The binder covered a patch of strands and neighbouring loops on a tail protein from Syntrophorhabdus sp. PtaB.Bin047, a surface mixing hydrophobic side chains with histidines and arginines. Every structure and outcome here was computed, and no binding was measured in the laboratory.

Target sequence: MSIEIADIRDALITQLKADTDITDIFSTRIDYGLGRNITQNMLPSCIRIVQLGRGVTATDAEIEAEFGSGYTWVWAHYRLHVIAIFEQSNEKTAEDAESDYDRKLRKAITKDRELGGLVTDIDIGRTVFRTHPEKDSTHYVILEITALTHERSDVR

Starting binder, a nanobody: QVQLVESGGGSVQAGGSLRLSCVASGDTSGISVMGWFRQAPGKEREGVAALLTRLGLPYYADSVKGRFTVSLDNAKNTVYLQMNSLKPEDTALYYCAAALSPDVDEFFGGEIDYWGQGTQVTVSA

Computed backbone of the complex, before any changes:
């Protein structure tokens, strides 16, 4: 049985919605995916979880095999972004909010690093801060998420 | 592994336009930024445009802002550079570039995971 990146995405959404520091800011506006111009539909703020992909980190040679069959165990990684989007015209207030949201997101995501046992661990990489190139009141806090799994593979 | 293949280069007169294309193939799912660099003879390679692909946010070097537009066709895994109002100073070998990190500042700083082979753009006075 394989793990799907969408299950990890949905588990992250559930975990963020369970954190009151997060929901005090973003309410229930925590969802999957991105439209190309999603900032036009955002009020006052939201979180979006974006799937990037899966890769194999390492292969264990632990094969449960009888004649003509067997399975490989792999360490896989799943890359996602957690993106907070918000409106703020005051530059200092926006910078303070970026730092605050980064801290709160990291705390909420790492509160259960196994996502209820779905994954082995979650690593949060760097946080990237950006403003919209044409509307500098629109801000993005981008967290790089890597979920690590040990899973059975059909590939030998 | 990702392969980037550029096309669309050529020669034009000043004031003209060209559209460059870069087709990405392989495992492109991890790419966060795609864009373009250029290198004129005797100069350092410089960033021209970057697209934070999933948010659809374009960023440009000051020298090309307002004249160049970067865009993406997700269905074709193709990033474009529309170059308008071309100047002789735009003459260069143009490279498609892709990065796994979503940090556009690092992209412009040359932290690139995949490079294309380049396509020549020549602008005559």

Numbering runs sequentially along each chain, without an antibody scheme. Each round made one replacement in the parent, the best design up to that point.

## Round 1: position 54

The binder's CDR2 loop had arginine 54, which lay against target Val50 and Leu52, changed to tyrosine. Of the two designs, the variant was predicted to bind far better, and it became the parent. Tyr54 kept Val50, left Leu52, reached target Leu34 and Ile83, and hydrogen-bonded to His81. A ring with a polar tip probably suited this largely hydrophobic patch better than a flexible, charged chain.

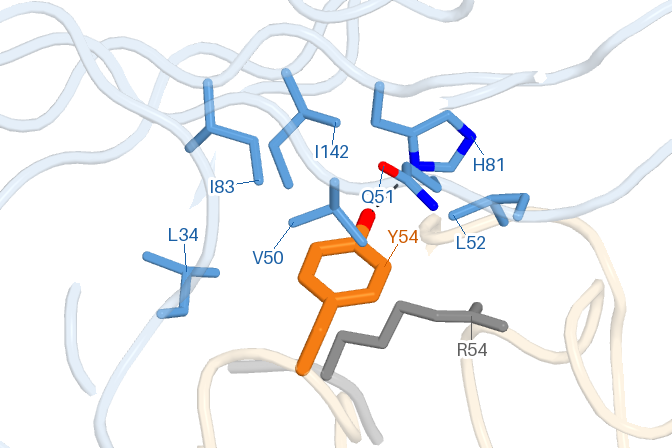
Arginine 54 (gray) to tyrosine (orange), with target residues in blue, including Leu34, Val50, His81 and Ile83. Dashes in these pictures mark polar contacts in a single prediction; a bond that most other predictions lack is treated as absent in the text.

## Round 2: position 56

Binder glycine 56, which had no steady target contact, went to asparagine. The modelled complex was about as tight, so the parent stayed. Asn56 also found no partner, which probably explained the indifference.

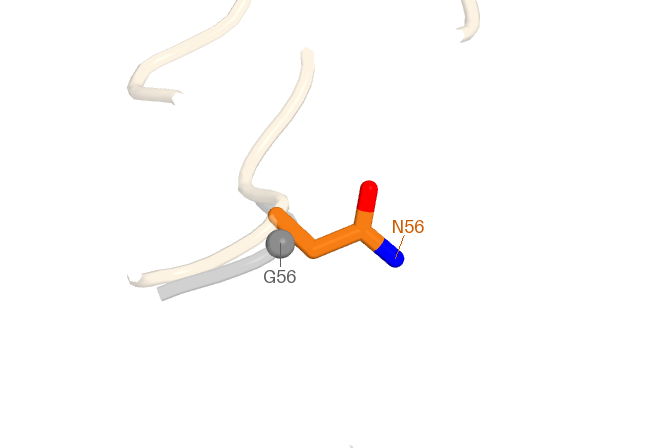
Glycine 56 to asparagine, with no target residue near enough to draw.

## Round 3: position 58

Changing proline 58 to valine altered a CDR2 residue that only grazed target Pro133. This made predicted binding stronger, and Val58 was carried forward. The valine touched Pro133 just as lightly, while binder Val104 regained a contact with target Arg130 seen in the starting design. The benefit may have been indirect, since the local contacts did not explain it.

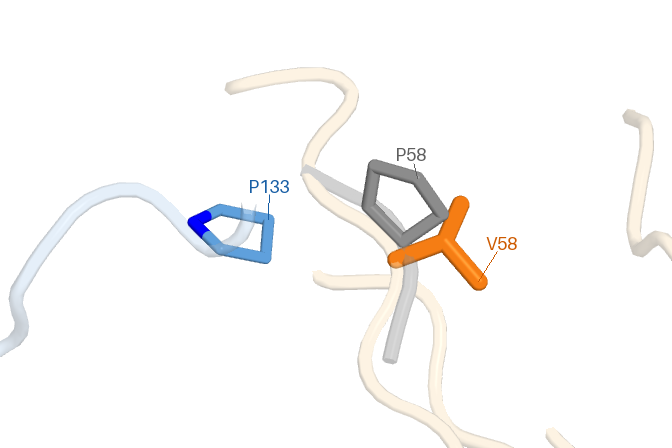
Proline 58 to valine, beside target Pro133.

## Round 4: position 100

In CDR3, leucine 100 brushed target Arg79 and His81 and was changed to arginine. Predicted affinity was conserved, and the parent was kept. Arg100 lay along Arg79 and formed a backbone hydrogen bond with it, but bringing like charges together may have cancelled the gain.

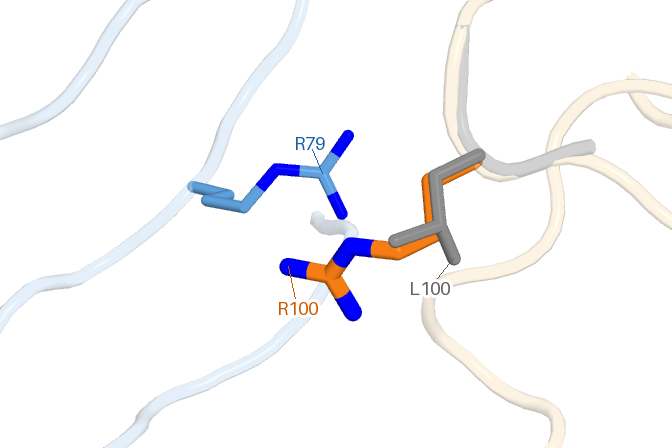
Leucine 100 to arginine, beside target Arg79.

## Round 5: position 54

Binder tyrosine 54, resting on target Leu34, Val50, His81 and Ile83 and hydrogen-bonded to His81, went to phenylalanine. This strongly disfavored modelled binding, and tyrosine stayed. Phe54 kept most of the packing, trading Leu34 for Ile142, but the His81 bond vanished, as did one from binder Ser29 to the target's Leu52 backbone. The two rings differ only by a hydroxyl, so that group appeared crucial.

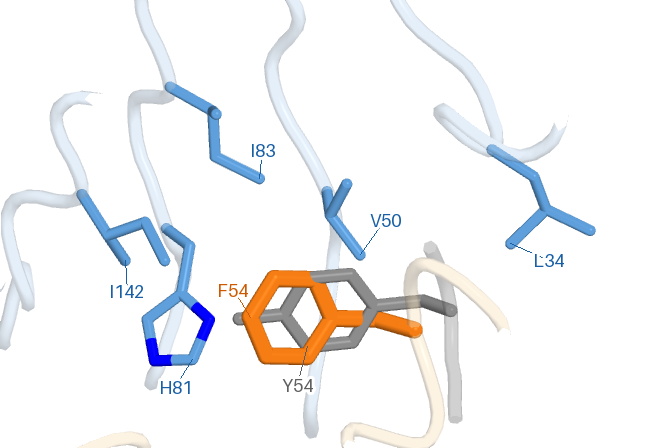
Tyrosine 54 to phenylalanine, among target Leu34, Val50, His81, Ile83 and Ile142.

## Round 6: position 30

In CDR1, glycine 30, whose backbone hydrogen-bonded to target Arg79, was changed to serine. The variant was the better predicted binder and became the parent. Ser30 kept the bond, and binder Leu100 gained its own backbone bond to Arg79. Serine is less flexible than glycine and may have steadied the loops there.

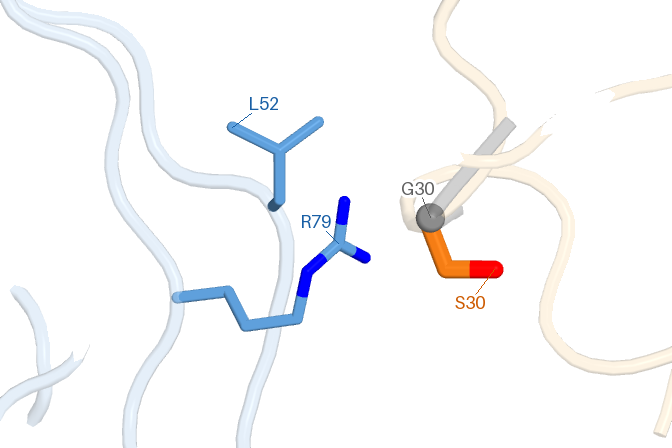
Glycine 30 to serine, near target Leu52 and Arg79.

## Round 7: position 32

Binder serine 32, in light contact with target Leu52, Arg79 and His81, went to glutamine. The computed complex was much weaker, and serine was retained. Gln32 pressed against Leu52, but binder Ser30 lost its bond to Arg79, Tyr54 left target Val50, and Pro102 left target Val128. The longer side chain probably pushed its neighbours out of place.

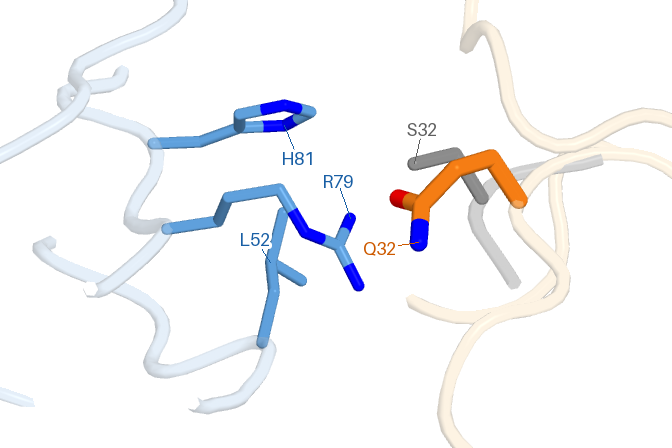
Serine 32 to glutamine, near target Leu52, Arg79 and His81.

## Round 8: position 102

Proline 102 of CDR3, nestled against target His81, Val128, Ile142 and Glu144, was changed to isoleucine. Predicted binding became far weaker, so the parent stood. Ile102 touched the same residues, but binder Tyr54 shifted toward target Leu52, losing Ile83 and His81, hydrogen bond included. The branched side chain was probably too bulky for this spot.

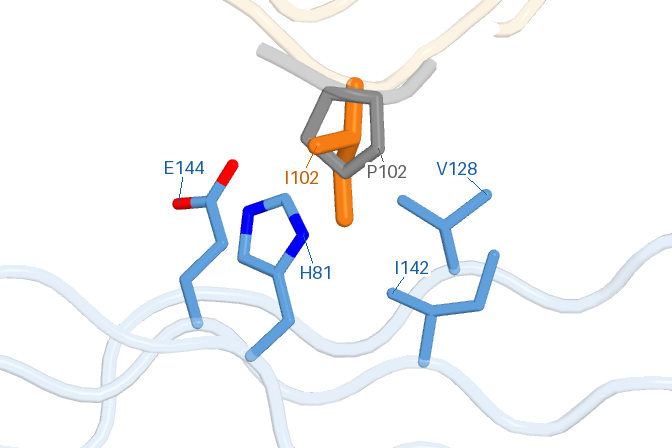
Proline 102 to isoleucine, against target His81, Val128, Ile142 and Glu144.

## Round 9: position 106

Binder glutamate 106, salt-bridged to target Arg126, went to tryptophan. Expected affinity was about the same, and glutamate stayed. Trp106 lay against Arg126 while binder Asp103 took up a salt bridge with it, which plausibly offset the loss.

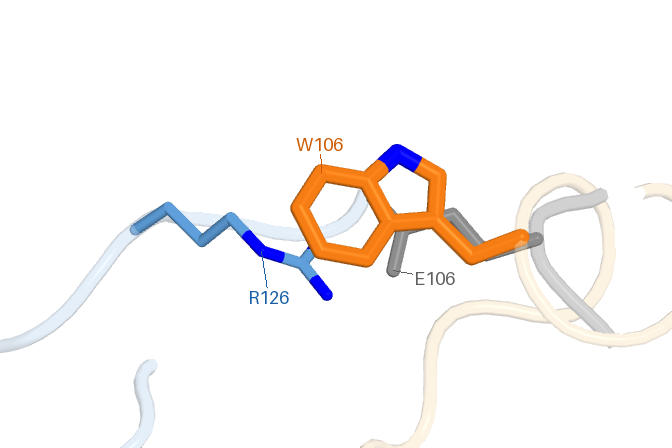
Glutamate 106 to tryptophan, beside target Arg126.

## Round 10: position 31

Changing isoleucine 31 to valine shortened a CDR1 side chain that skimmed target Leu52. The replacement was neutral for modelled binding and was not kept. Val31 had no steady contact, suggesting that the original touch mattered little. Binder Asp103 gained a salt bridge to target Arg126 without evident benefit.

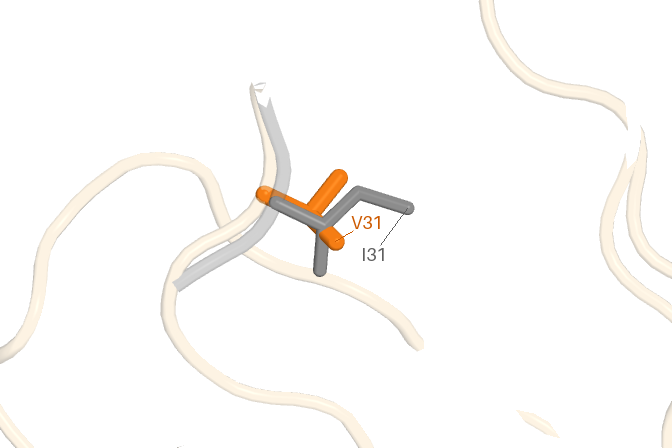
Isoleucine 31 to valine, with no target residue within drawing range.

## Round 11: position 29

Binder serine 29, hydrogen-bonded to the backbone of target Leu52, went to glycine. Neither design was clearly the better predicted binder, so the parent remained. Gly29 only grazed Leu52, implying that the lost bond was dispensable.

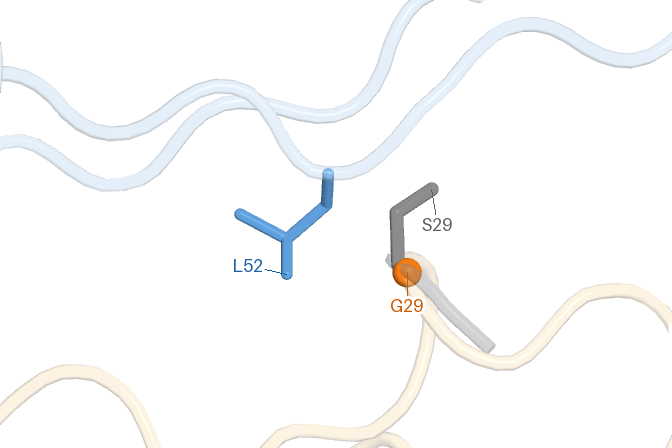
Serine 29 to glycine, beside target Leu52.

## Round 12: position 31

Binder isoleucine 31, still just touching target Leu52, was changed to leucine. The predicted complex was essentially as tight, and isoleucine stayed. Like valine, leucine made no lasting contact, so this side chain seemed peripheral.

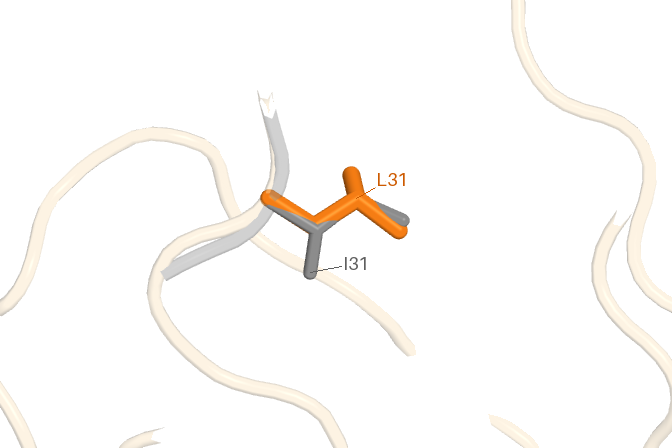
Isoleucine 31 to leucine, with no target residue close enough to show.

## Round 13: position 32

Binder serine 32, at the fringe of target Leu52, Arg79 and His81, went to tryptophan. This made computed binding much weaker, and the parent was kept. Trp32 contacted target Leu52, Ile83 and His81 and hydrogen-bonded to the histidine. However, binder Tyr54 lost its hold on His81, and Ser30 its bond to Arg79. As with glutamine, added bulk apparently displaced more valuable contacts than it created.

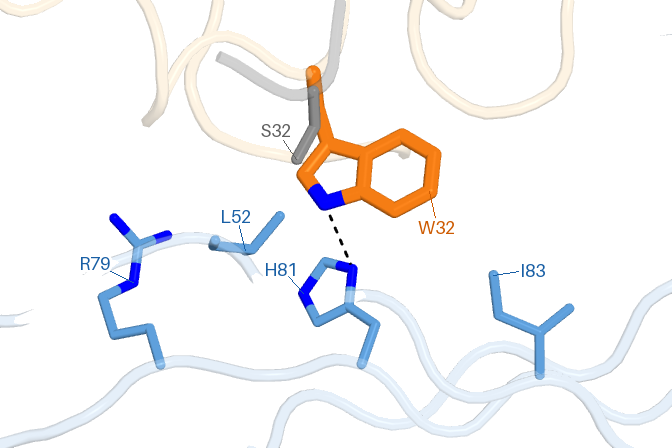
Serine 32 to tryptophan, among target Leu52, Arg79, His81 and Ile83.

## Round 14: position 29

Changing binder serine 29 to leucine removed the hydroxyl that bonded to the target's Leu52 backbone. Predicted affinity held steady, and serine was retained. Leu29 made only glancing contact with Leu52, supporting the inference that this position tolerated quite different side chains.

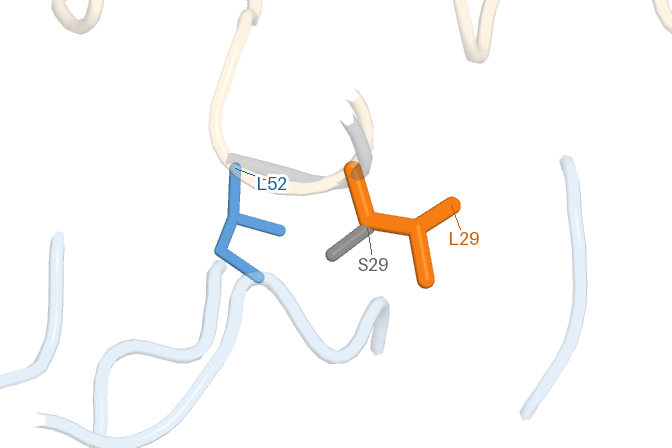
Serine 29 to leucine, beside target Leu52.

## Round 15: position 104

Valine 104 of CDR3, which rested on target Arg130, went to alanine. This heavily disfavored predicted binding, so valine stayed. Ala104 scarcely reached Arg130, and binder Tyr54 slid toward target Leu52, away from His81 and Ile83. Arginine's long stem offers a nonpolar surface, and valine's grip there may have helped seat the whole binder.

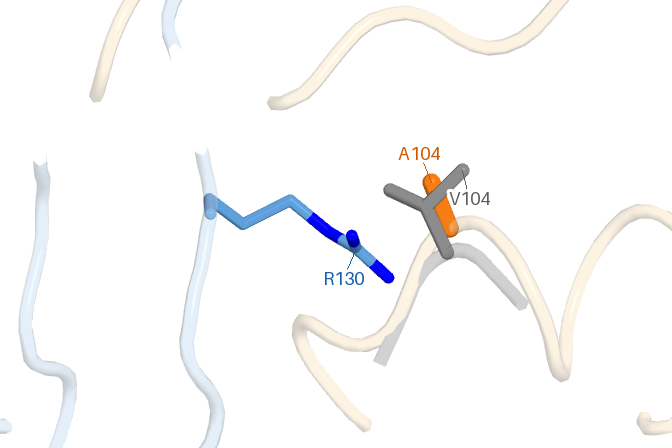
Valine 104 to alanine, beside target Arg130.

## Round 16: position 102

Binder proline 102, set against target His81, Val128, Ile142 and Glu144, was changed to alanine. The designs were about level in predicted binding, and the parent remained. Ala102 kept its packing only with Ile142, but its backbone hydrogen-bonded to Glu144, as did binder Ser101. Binder Asp103 replaced Glu106 as the salt-bridge partner of target Arg126. The new bonds probably compensated for lost packing, and the contrast with isoleucine suggested that compactness mattered more than the proline ring.

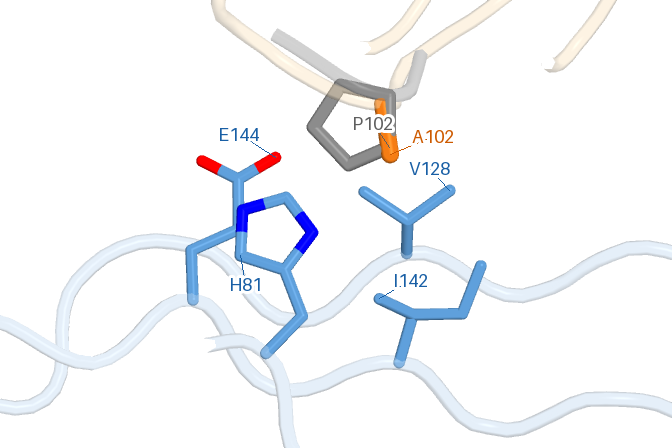
Proline 102 to alanine, near target His81, Val128, Ile142 and Glu144.

## Round 17: position 101

Binder serine 101, lightly touching target Arg126 and Glu144, went to valine. The modelled complex was far weaker, and the replacement was dropped. Val101 leaned on Arg126, while binder Pro102 lost target Val128 and Tyr54 picked up target Leu52. A branched, nonpolar group between charged residues may have shifted the loop.

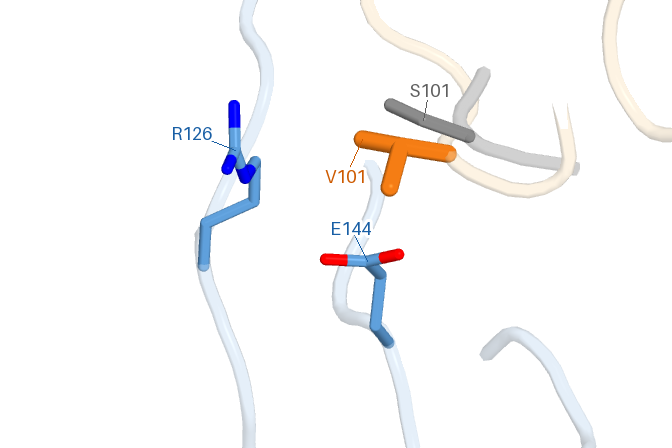
Serine 101 to valine, near target Arg126 and Glu144.

## What the predictions favored

The best design combined arginine 54 to tyrosine, proline 58 to valine and glycine 30 to serine. It was predicted to bind far better than the starting nanobody, with a confidently modelled interface.

Final sequence: QVQLVESGGGSVQAGGSLRLSCVASGDTSSISVMGWFRQAPGKEREGVAALLTYLGLVYYADSVKGRFTVSLDNAKNTVYLQMNSLKPEDTALYYCAAALSPDVDEFFGGEIDYWGQGTQVTVSA

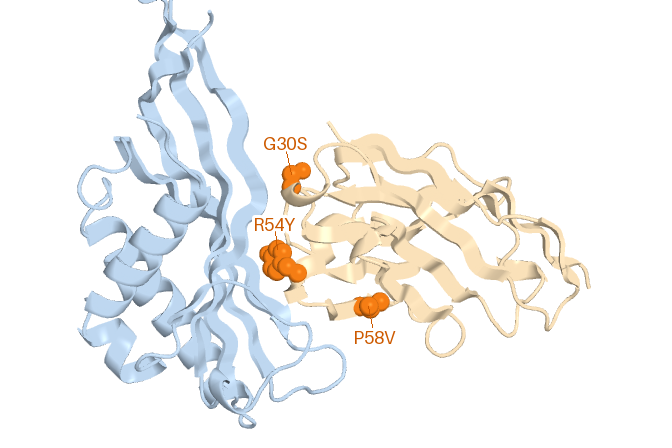
The final complex, with the target pale blue, the binder pale orange and side chains that differ from the start as orange spheres.

Above all, the predictions favored tyrosine at binder position 54, its ring against target Val50 and Ile83 and its hydroxyl bonded to His81. They also favored valine at 104 against target Arg130, a compact residue at 102 over target Ile142, and serine at 30 with its backbone bonded to target Arg79. Valine at 58 helped for unclear reasons.

Binder Leu55, Leu57 and Tyr59 covered the surface around target Leu34, Tyr140 and Pro133, and Asp105 paired with target Arg130, though none of these was varied. Target Arg126 accepted an acidic partner from either position 103 or 106. Positions 29, 31, 56 and 100 were indifferent to the replacements tried.

The predictions argued against enlarging Ser32, putting branched bulk at 101 or 102, trimming Val104, or removing the hydroxyl of Tyr54. On this target, a new contact was a poor trade when it disturbed the binder's hold on His81 or Arg79.